Interviewer: The site on the bacterial endoribonuclease HigB mixes aromatic rings, small polar groups and long, positively charged side chains. How does a nanobody complement all three?

The target sequence is: MIKSFQHKGLRGFYETGSTRGIRADHAKRLSRMLQFMDRATLPADLDLPGWRLHRLKGELTEYWSLSVSGNWRVIFRFVGSDIELVDYLDYQEADSCQCTTRHTPAKHC

The starting nanobody is: QLQLVESGGGLVQAGGSMRLSCAASRNIIHYEMGWHRQAPGKQRELVAKILYDAPKYADSVKGRFTISRDNTKNTVYLQMNSLKVEDTAVYYCAAIAVPTEKTYWGQGTQVTVSS

The predicted pose of the binder on its target:
Amino acid sequence: MIKSFQHKGLRGFYETGSTRGIRADHAKRLSRMLQFMDRATLPADLDLPGWRLHRLKGELTEYWSLSVSGNWRVIFRFVGSDIELVDYLDYQEADSCQCTTRHTPAKHC
Amino acid sequence: QLQLVESGGGLVQAGGSMRLSCAASRNIIHYEMGWHRQAPGKQRELVAKILYDAPKYADSVKGRFTISRDNTKNTVYLQMNSLKVEDTAVYYCAAIAVPTEKTYWGQGTQVTVSS
């Protein structure tokens, strides 16, 4: 079950259907990902074809990543049977994979 | 199960306007909603559909029909303007669940355009 979002626009999209805070061409894929995440109880439940589920390294060791499109990812913490801090990122705009920043999560490979 | 109930159909003069409504039995936020129509002796055809904020229309109705949705009322609408005799059909509400792509249909509402 999703307990929290880091990305406000993604939360707004999931709760209301508004695409103002996300890319509209990602809406169908994000909706499917979020609904599967809300029912998931373990990371393997999200290991679907084309989603490229993988665990992040470094300071984000409790984080997982799903591939939305191109450099766009959904990342989140999997804690017990729950998902927290769901975020939606474009790695094209981020620094290289870094695990050293304490205030802004580094983008991951 | 998602249930869909259409309303607002009836008889209208050519050139007139009519608004169809489709009430859903649960929230429709993560559904692609649509209107289809079937004239006597013809195949059912897509009229309009809407996924989140993105409507799409059949060429035959562009500029005359407008699909909209109110997620707070679990309702989708079809505003039909400049009606033609060729628009006479049974109009069906449809919903496609985003995660499963399962399709749900209403029972239909008759629209008759007289000259």

Designer: The structures and binding effects here are all computed, and would need experiments to confirm them. Numbering runs sequentially along each chain, without an antibody scheme. The binder's CDR1 and CDR2 loops meet the target around Phe13, Thr19 and Ser31, while CDR3 lies along the helix bearing Lys28 and Gln35. Each variant is compared with the parent sequence, the best design so far.

Interviewer: If binder leucine 51 to valine is made in CDR2, is the predicted binding stronger or weaker?

Designer: Much weaker. Leu51 rests against target Lys28, and the variant has no reliable pose. Valine may be too short to reach the lysine's hydrocarbon stem.

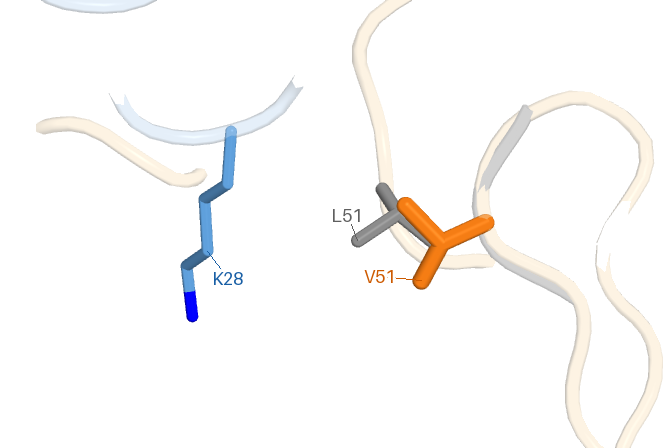
Leucine 51 to valine overlaid on the parent's pose near target Lys28, with the old side chain gray, the new orange and target residues blue. In every panel, a dashed line is a polar contact in that particular model; the discussion ignores those that don't recur across predictions.

Interviewer: Would isoleucine 29 to phenylalanine, in CDR1, be expected to beat the parent sequence?

Designer: Probably not; it falls far short. Ile29 touches target Thr16, and with phenylalanine the binder cannot be placed confidently. The ring may be too bulky.

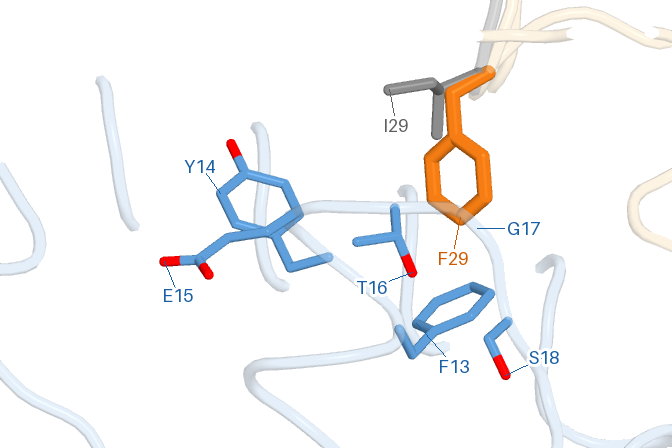
Isoleucine 29 to phenylalanine overlaid on the parent's pose, with target Phe13 through Ser18.

Interviewer: Up, down or flat: predicted binding after histidine 30 to arginine in CDR1?

Designer: Sharply down. His30 nestles against target Phe13, Tyr14 and Ser31, hydrogen bonding to Ser31 and the Tyr14 backbone. Arginine yields no dependable complex, perhaps because a long, flexible chain cannot copy that compact bridge.

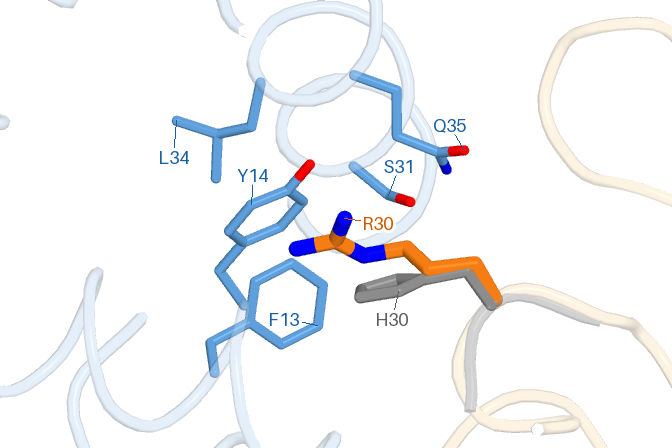
Histidine 30 to arginine overlaid on the parent's pose, with target Phe13, Tyr14 and Ser31.

Interviewer: Does lysine 102 to arginine, in CDR3, favour or disfavour binding?

Designer: It is predicted to favour binding, and Arg102 joins the parent sequence. Both residues are positive and neither touches the target consistently, so the contacts don't explain the gain.

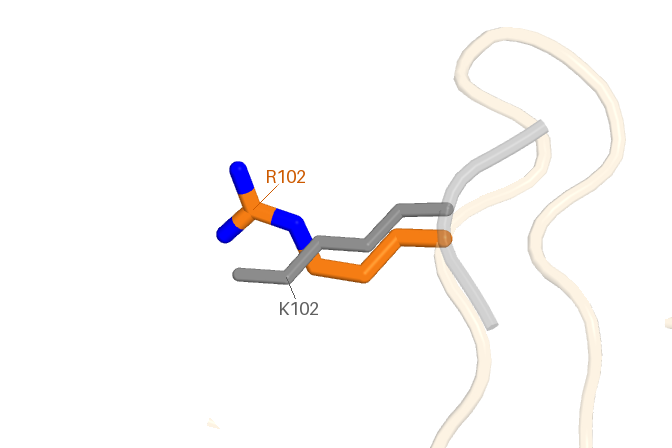
Lysine 102 to arginine, with no target residue close enough to draw.

Interviewer: With Arg102 in place, would you call histidine 30 to arginine stronger or weaker?

Designer: Much weaker in the prediction, again without a trustworthy pose. The CDR3 mutation apparently cannot make up for disturbing histidine's bonds to target Tyr14 and Ser31.

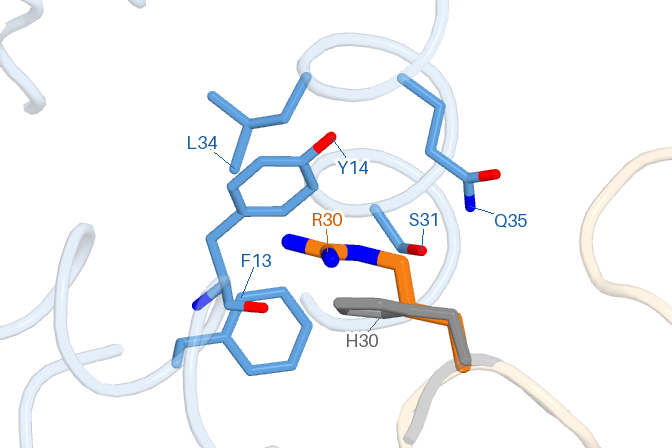
Histidine 30 to arginine overlaid on the updated parent's pose, with target Phe13, Tyr14 and Ser31.

Interviewer: Assuming valine 98 to tyrosine is built into CDR3, would it beat the parent sequence?

Designer: Probably not; it is predicted to trail badly. Val98 lies against target Lys28, whereas the variant's placement is uncertain. A large ring may not fit beside that helix.

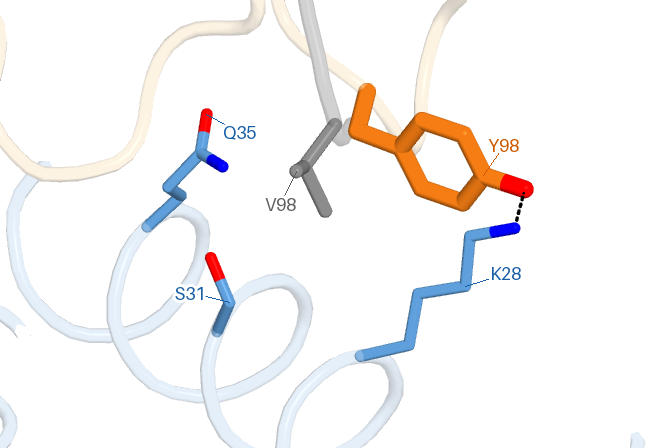
Valine 98 to tyrosine, with target Lys28, Ser31 and Gln35.

Interviewer: Is modelled binding up, down or flat after proline 99 to glutamine in CDR3?

Designer: Far down. Pro99 leans on target Gln35, and no convincing arrangement emerges with glutamine. Its longer polar side chain may be hard to accommodate.

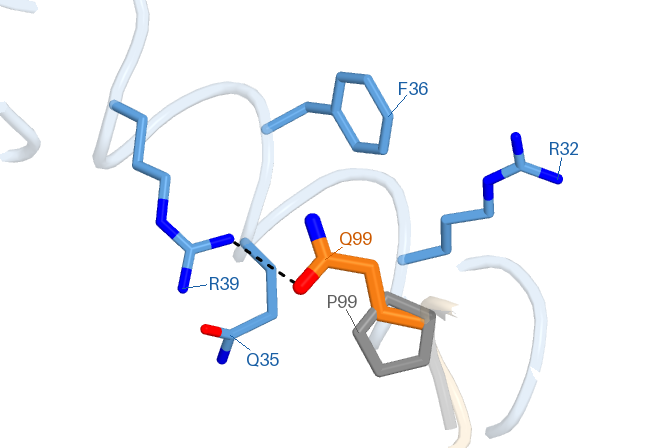
Proline 99 to glutamine, with target Arg32, Gln35 and Phe36.

Interviewer: Comment on whether aspartate 53 to histidine, in CDR2, favours binding.

Designer: It strongly disfavours predicted binding. Asp53 hydrogen bonds to both the backbone and side chain of target Thr19. The variant's pose is unresolved; a ring probably cannot reproduce the carboxylate's paired bonds.

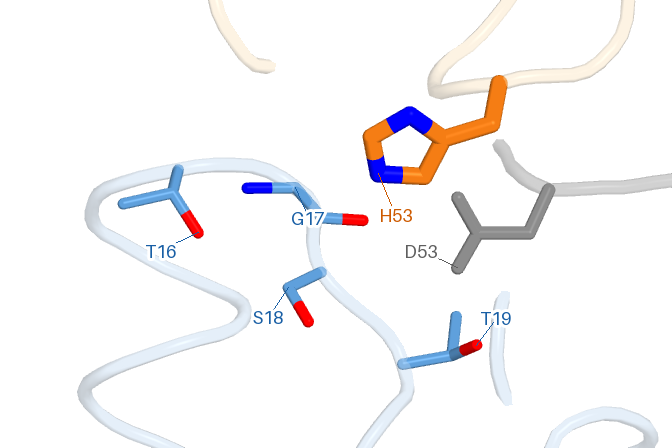
Aspartate 53 to histidine, with target Thr16 through Thr19.

Interviewer: Would isoleucine 29 to tyrosine make a stronger or weaker binder?

Designer: A far weaker one, by prediction. The isoleucine's contact with target Thr16 gives way to an uncertain pose. As with phenylalanine, aromatic bulk seems unsuitable, even with a hydroxyl.

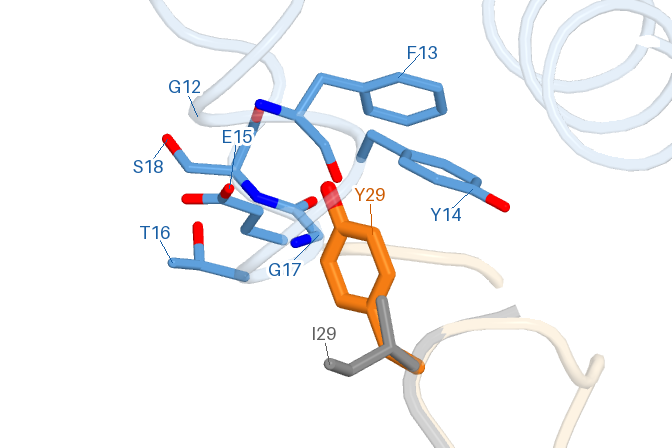
Isoleucine 29 to tyrosine overlaid on the parent's pose, with target Gly12 through Ser18.

Interviewer: Would a valine 98 to glutamine variant be expected to outdo the parent sequence?

Designer: Probably not; it ranks far below, with no reliable docking. A flexible amide may be a poor substitute for valine's nonpolar surface against target Lys28.

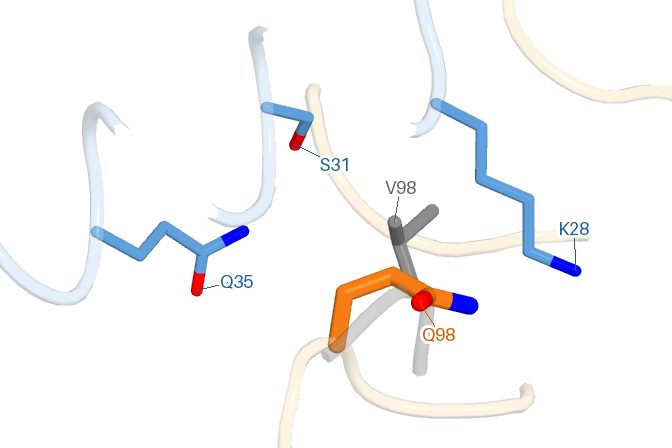
Valine 98 to glutamine, with target Lys28, Ser31 and Gln35.

Interviewer: Up, down or flat: computed binding after tyrosine 52 to arginine in CDR2?

Designer: Steeply down. Tyr52 fits against target Phe13, Gly17, Thr19 and Ala27 and hydrogen bonds to Ser31. Arginine leaves the complex ill defined, plausibly because it removes the ring and brings positive charge near target Lys28.

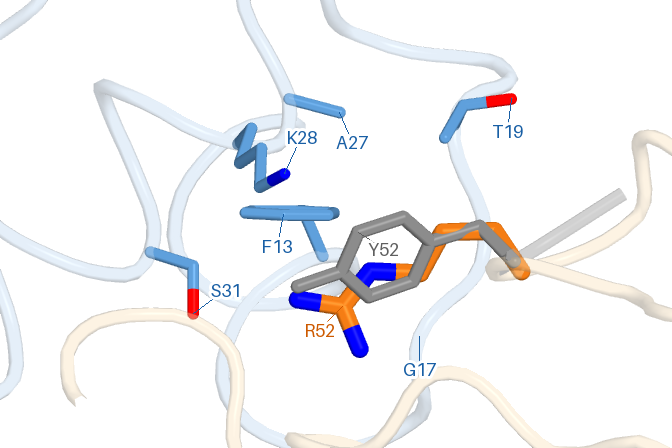
Tyrosine 52 to arginine overlaid on the parent's pose, with target Phe13, Lys28 and Ser31.

Interviewer: Does tyrosine 52 to leucine favour or disfavour binding?

Designer: It is predicted to disfavour it heavily, and no pose is convincing. Leucine is hydrophobic, but probably misses both the ring's broad packing and the hydroxyl's bond to target Ser31.

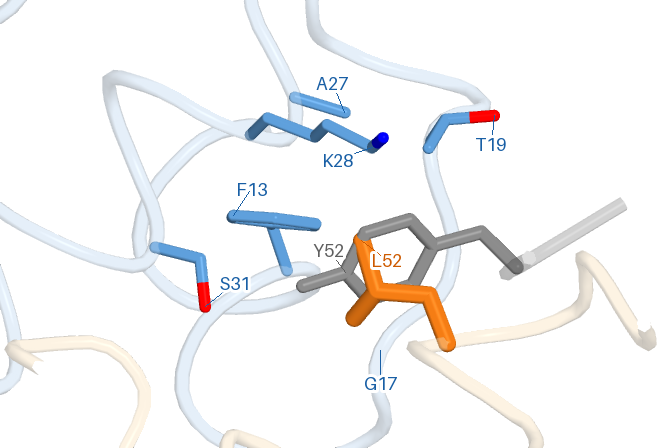
Tyrosine 52 to leucine, with target Phe13, Ala27 and Ser31.

Interviewer: And tyrosine 52 to isoleucine: stronger or weaker?

Designer: Much weaker, as modelled, with no secure placement. Branching the chain differently apparently does nothing to replace tyrosine's fit between target Phe13 and Ala27.

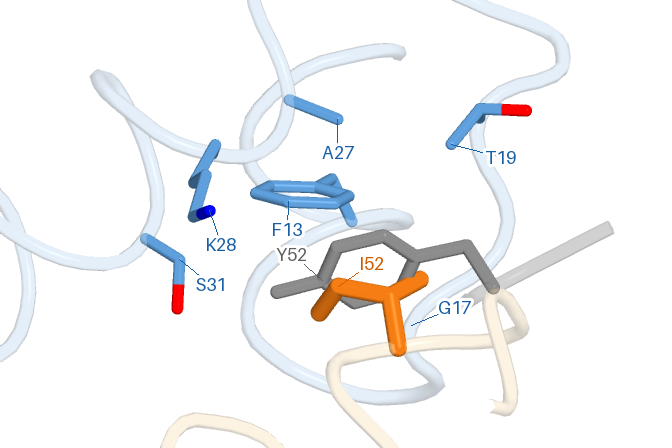
Tyrosine 52 to isoleucine, with target Phe13, Ala27 and Ser31.

Interviewer: If isoleucine 29 to glycine is built, would it beat the parent sequence?

Designer: Probably not; predicted binding is far poorer and the pose doubtful. Glycine removes the side chain that meets target Thr16 and may also loosen CDR1.

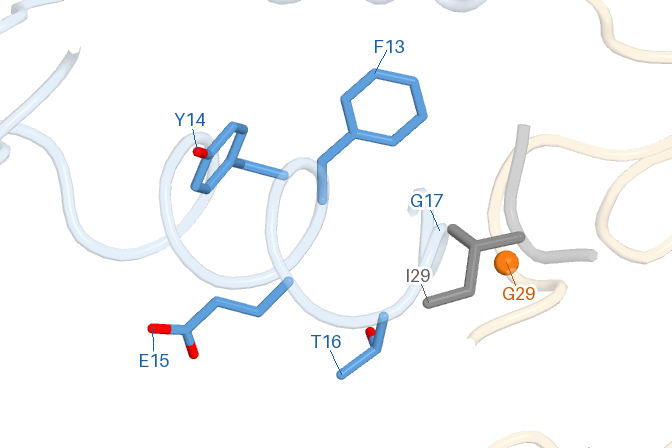
Isoleucine 29 to glycine, with target Phe13 through Gly17.

Interviewer: Does predicted binding go up, go down or stay flat with proline 99 to alanine?

Designer: Up, by a lot, so Ala99 joins Arg102 in the parent sequence. Alanine keeps the contact with target Gln35 and adds a hydrogen bond from its own backbone to target Arg32. Removing proline's ring frees the backbone, which may let the loop adjust. Glutamine frees it too, so alanine's small size probably matters as well.

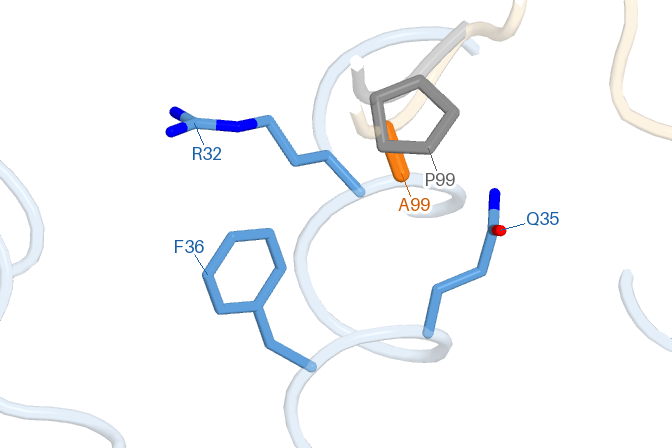
Proline 99 to alanine, with target Arg32, Gln35 and Phe36.

Interviewer: Comment on whether tyrosine 52 to tryptophan favours binding.

Designer: It greatly disfavours modelled binding. Tryptophan still meets target Phe13, Gly17 and Ala27 and now presses against Lys28 and Ser31, but loses the Thr19 contact and the Ser31 hydrogen bond. Elsewhere, binder His30 gains a hydrogen bond to the target's Phe13 backbone, and binder Ala99 gains packing against target Arg32. Tyrosine's particular fit seems worth more than these additions.

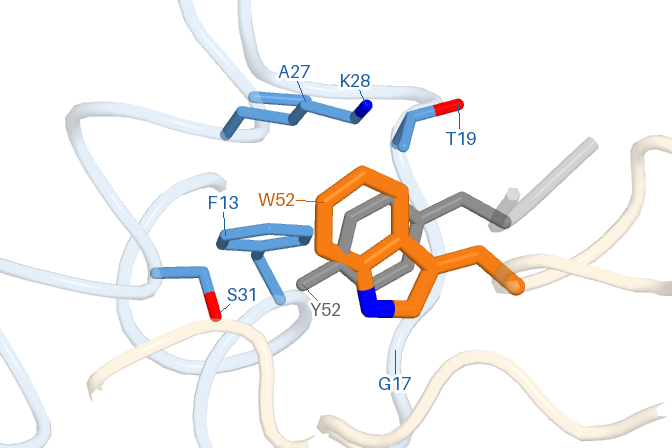
Tyrosine 52 to tryptophan, with target Phe13, Thr19, Lys28 and Ser31.

Interviewer: Would you call isoleucine 29 to leucine stronger or weaker?

Designer: Far weaker in the prediction, with no well-defined complex. Leucine matches isoleucine in size, so packing against target Thr16 may depend on shape, including the branch next to the backbone.

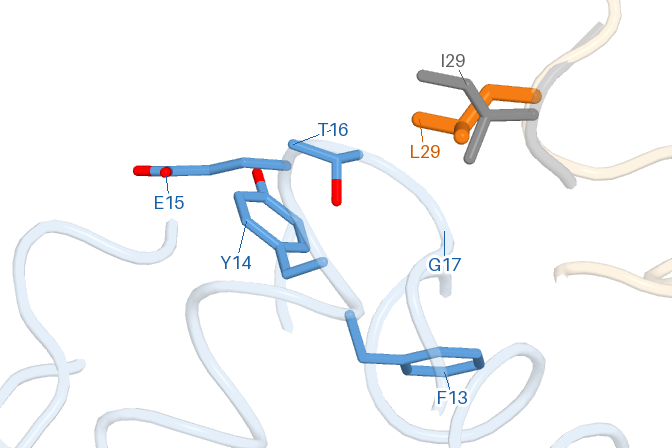
Isoleucine 29 to leucine, with target Phe13 through Gly17.

Interviewer: Assuming valine 98 to isoleucine is built, would it beat the parent sequence?

Designer: Probably not; they are predicted to be about even, so Val98 stays. Both residues rest on target Lys28. Unlike tyrosine and glutamine, isoleucine shares valine's nonpolar, beta-branched character, which may explain the tolerance.

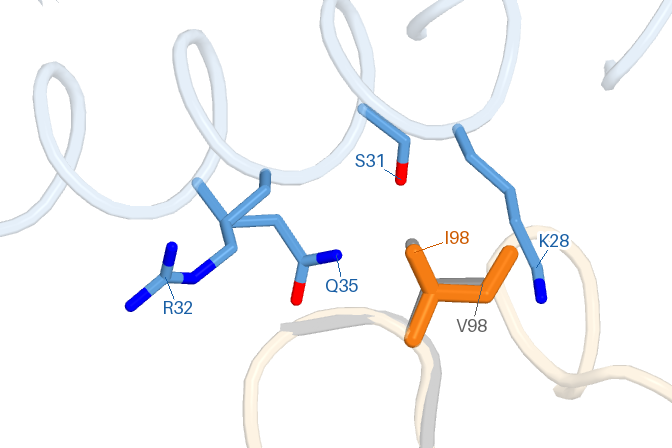
Valine 98 to isoleucine, with target Lys28, Ser31, Arg32 and Gln35.

Interviewer: Which variant ranks best overall?

Designer: The one combining lysine 102 to arginine with proline 99 to alanine. It is predicted to bind far better than the start, with a confidently modelled interface.

Its sequence is: QLQLVESGGGLVQAGGSMRLSCAASRNIIHYEMGWHRQAPGKQRELVAKILYDAPKYADSVKGRFTISRDNTKNTVYLQMNSLKVEDTAVYYCAAIAVATERTYWGQGTQVTVSS

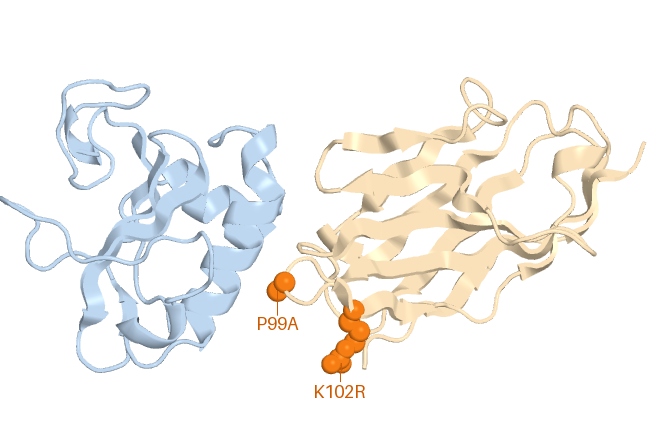
The whole final complex, with the target pale blue, the binder pale orange, and binder Ala99 and Arg102 as orange spheres.

Interviewer: What does this target want from a binder?

Designer: The predictions favour His30 and Tyr52 at the centre, rings that both pack against target Phe13 and hydrogen bond to Ser31. Around them, binder Asp53 bonds to target Thr19, while binder Ile29 covers target Thr16. Framework Asn71 bonds to that threonine's backbone, though no variant tests it. Target Lys28 is best met by the binder's nonpolar Leu51 and by valine or isoleucine at 98. Small alanine is preferred at binder position 99, where the backbone can reach target Arg32, and arginine at 102, for reasons the contacts leave open.

They disfavour arginine at binder positions 30 and 52, aliphatic chains or tryptophan at 52, histidine at 53, rings or glycine at 29, tyrosine at 98, and glutamine at 98 or 99. Even leucine at 29 and valine at 51 fare badly, suggesting that this surface needs matching shape as well as matching chemistry.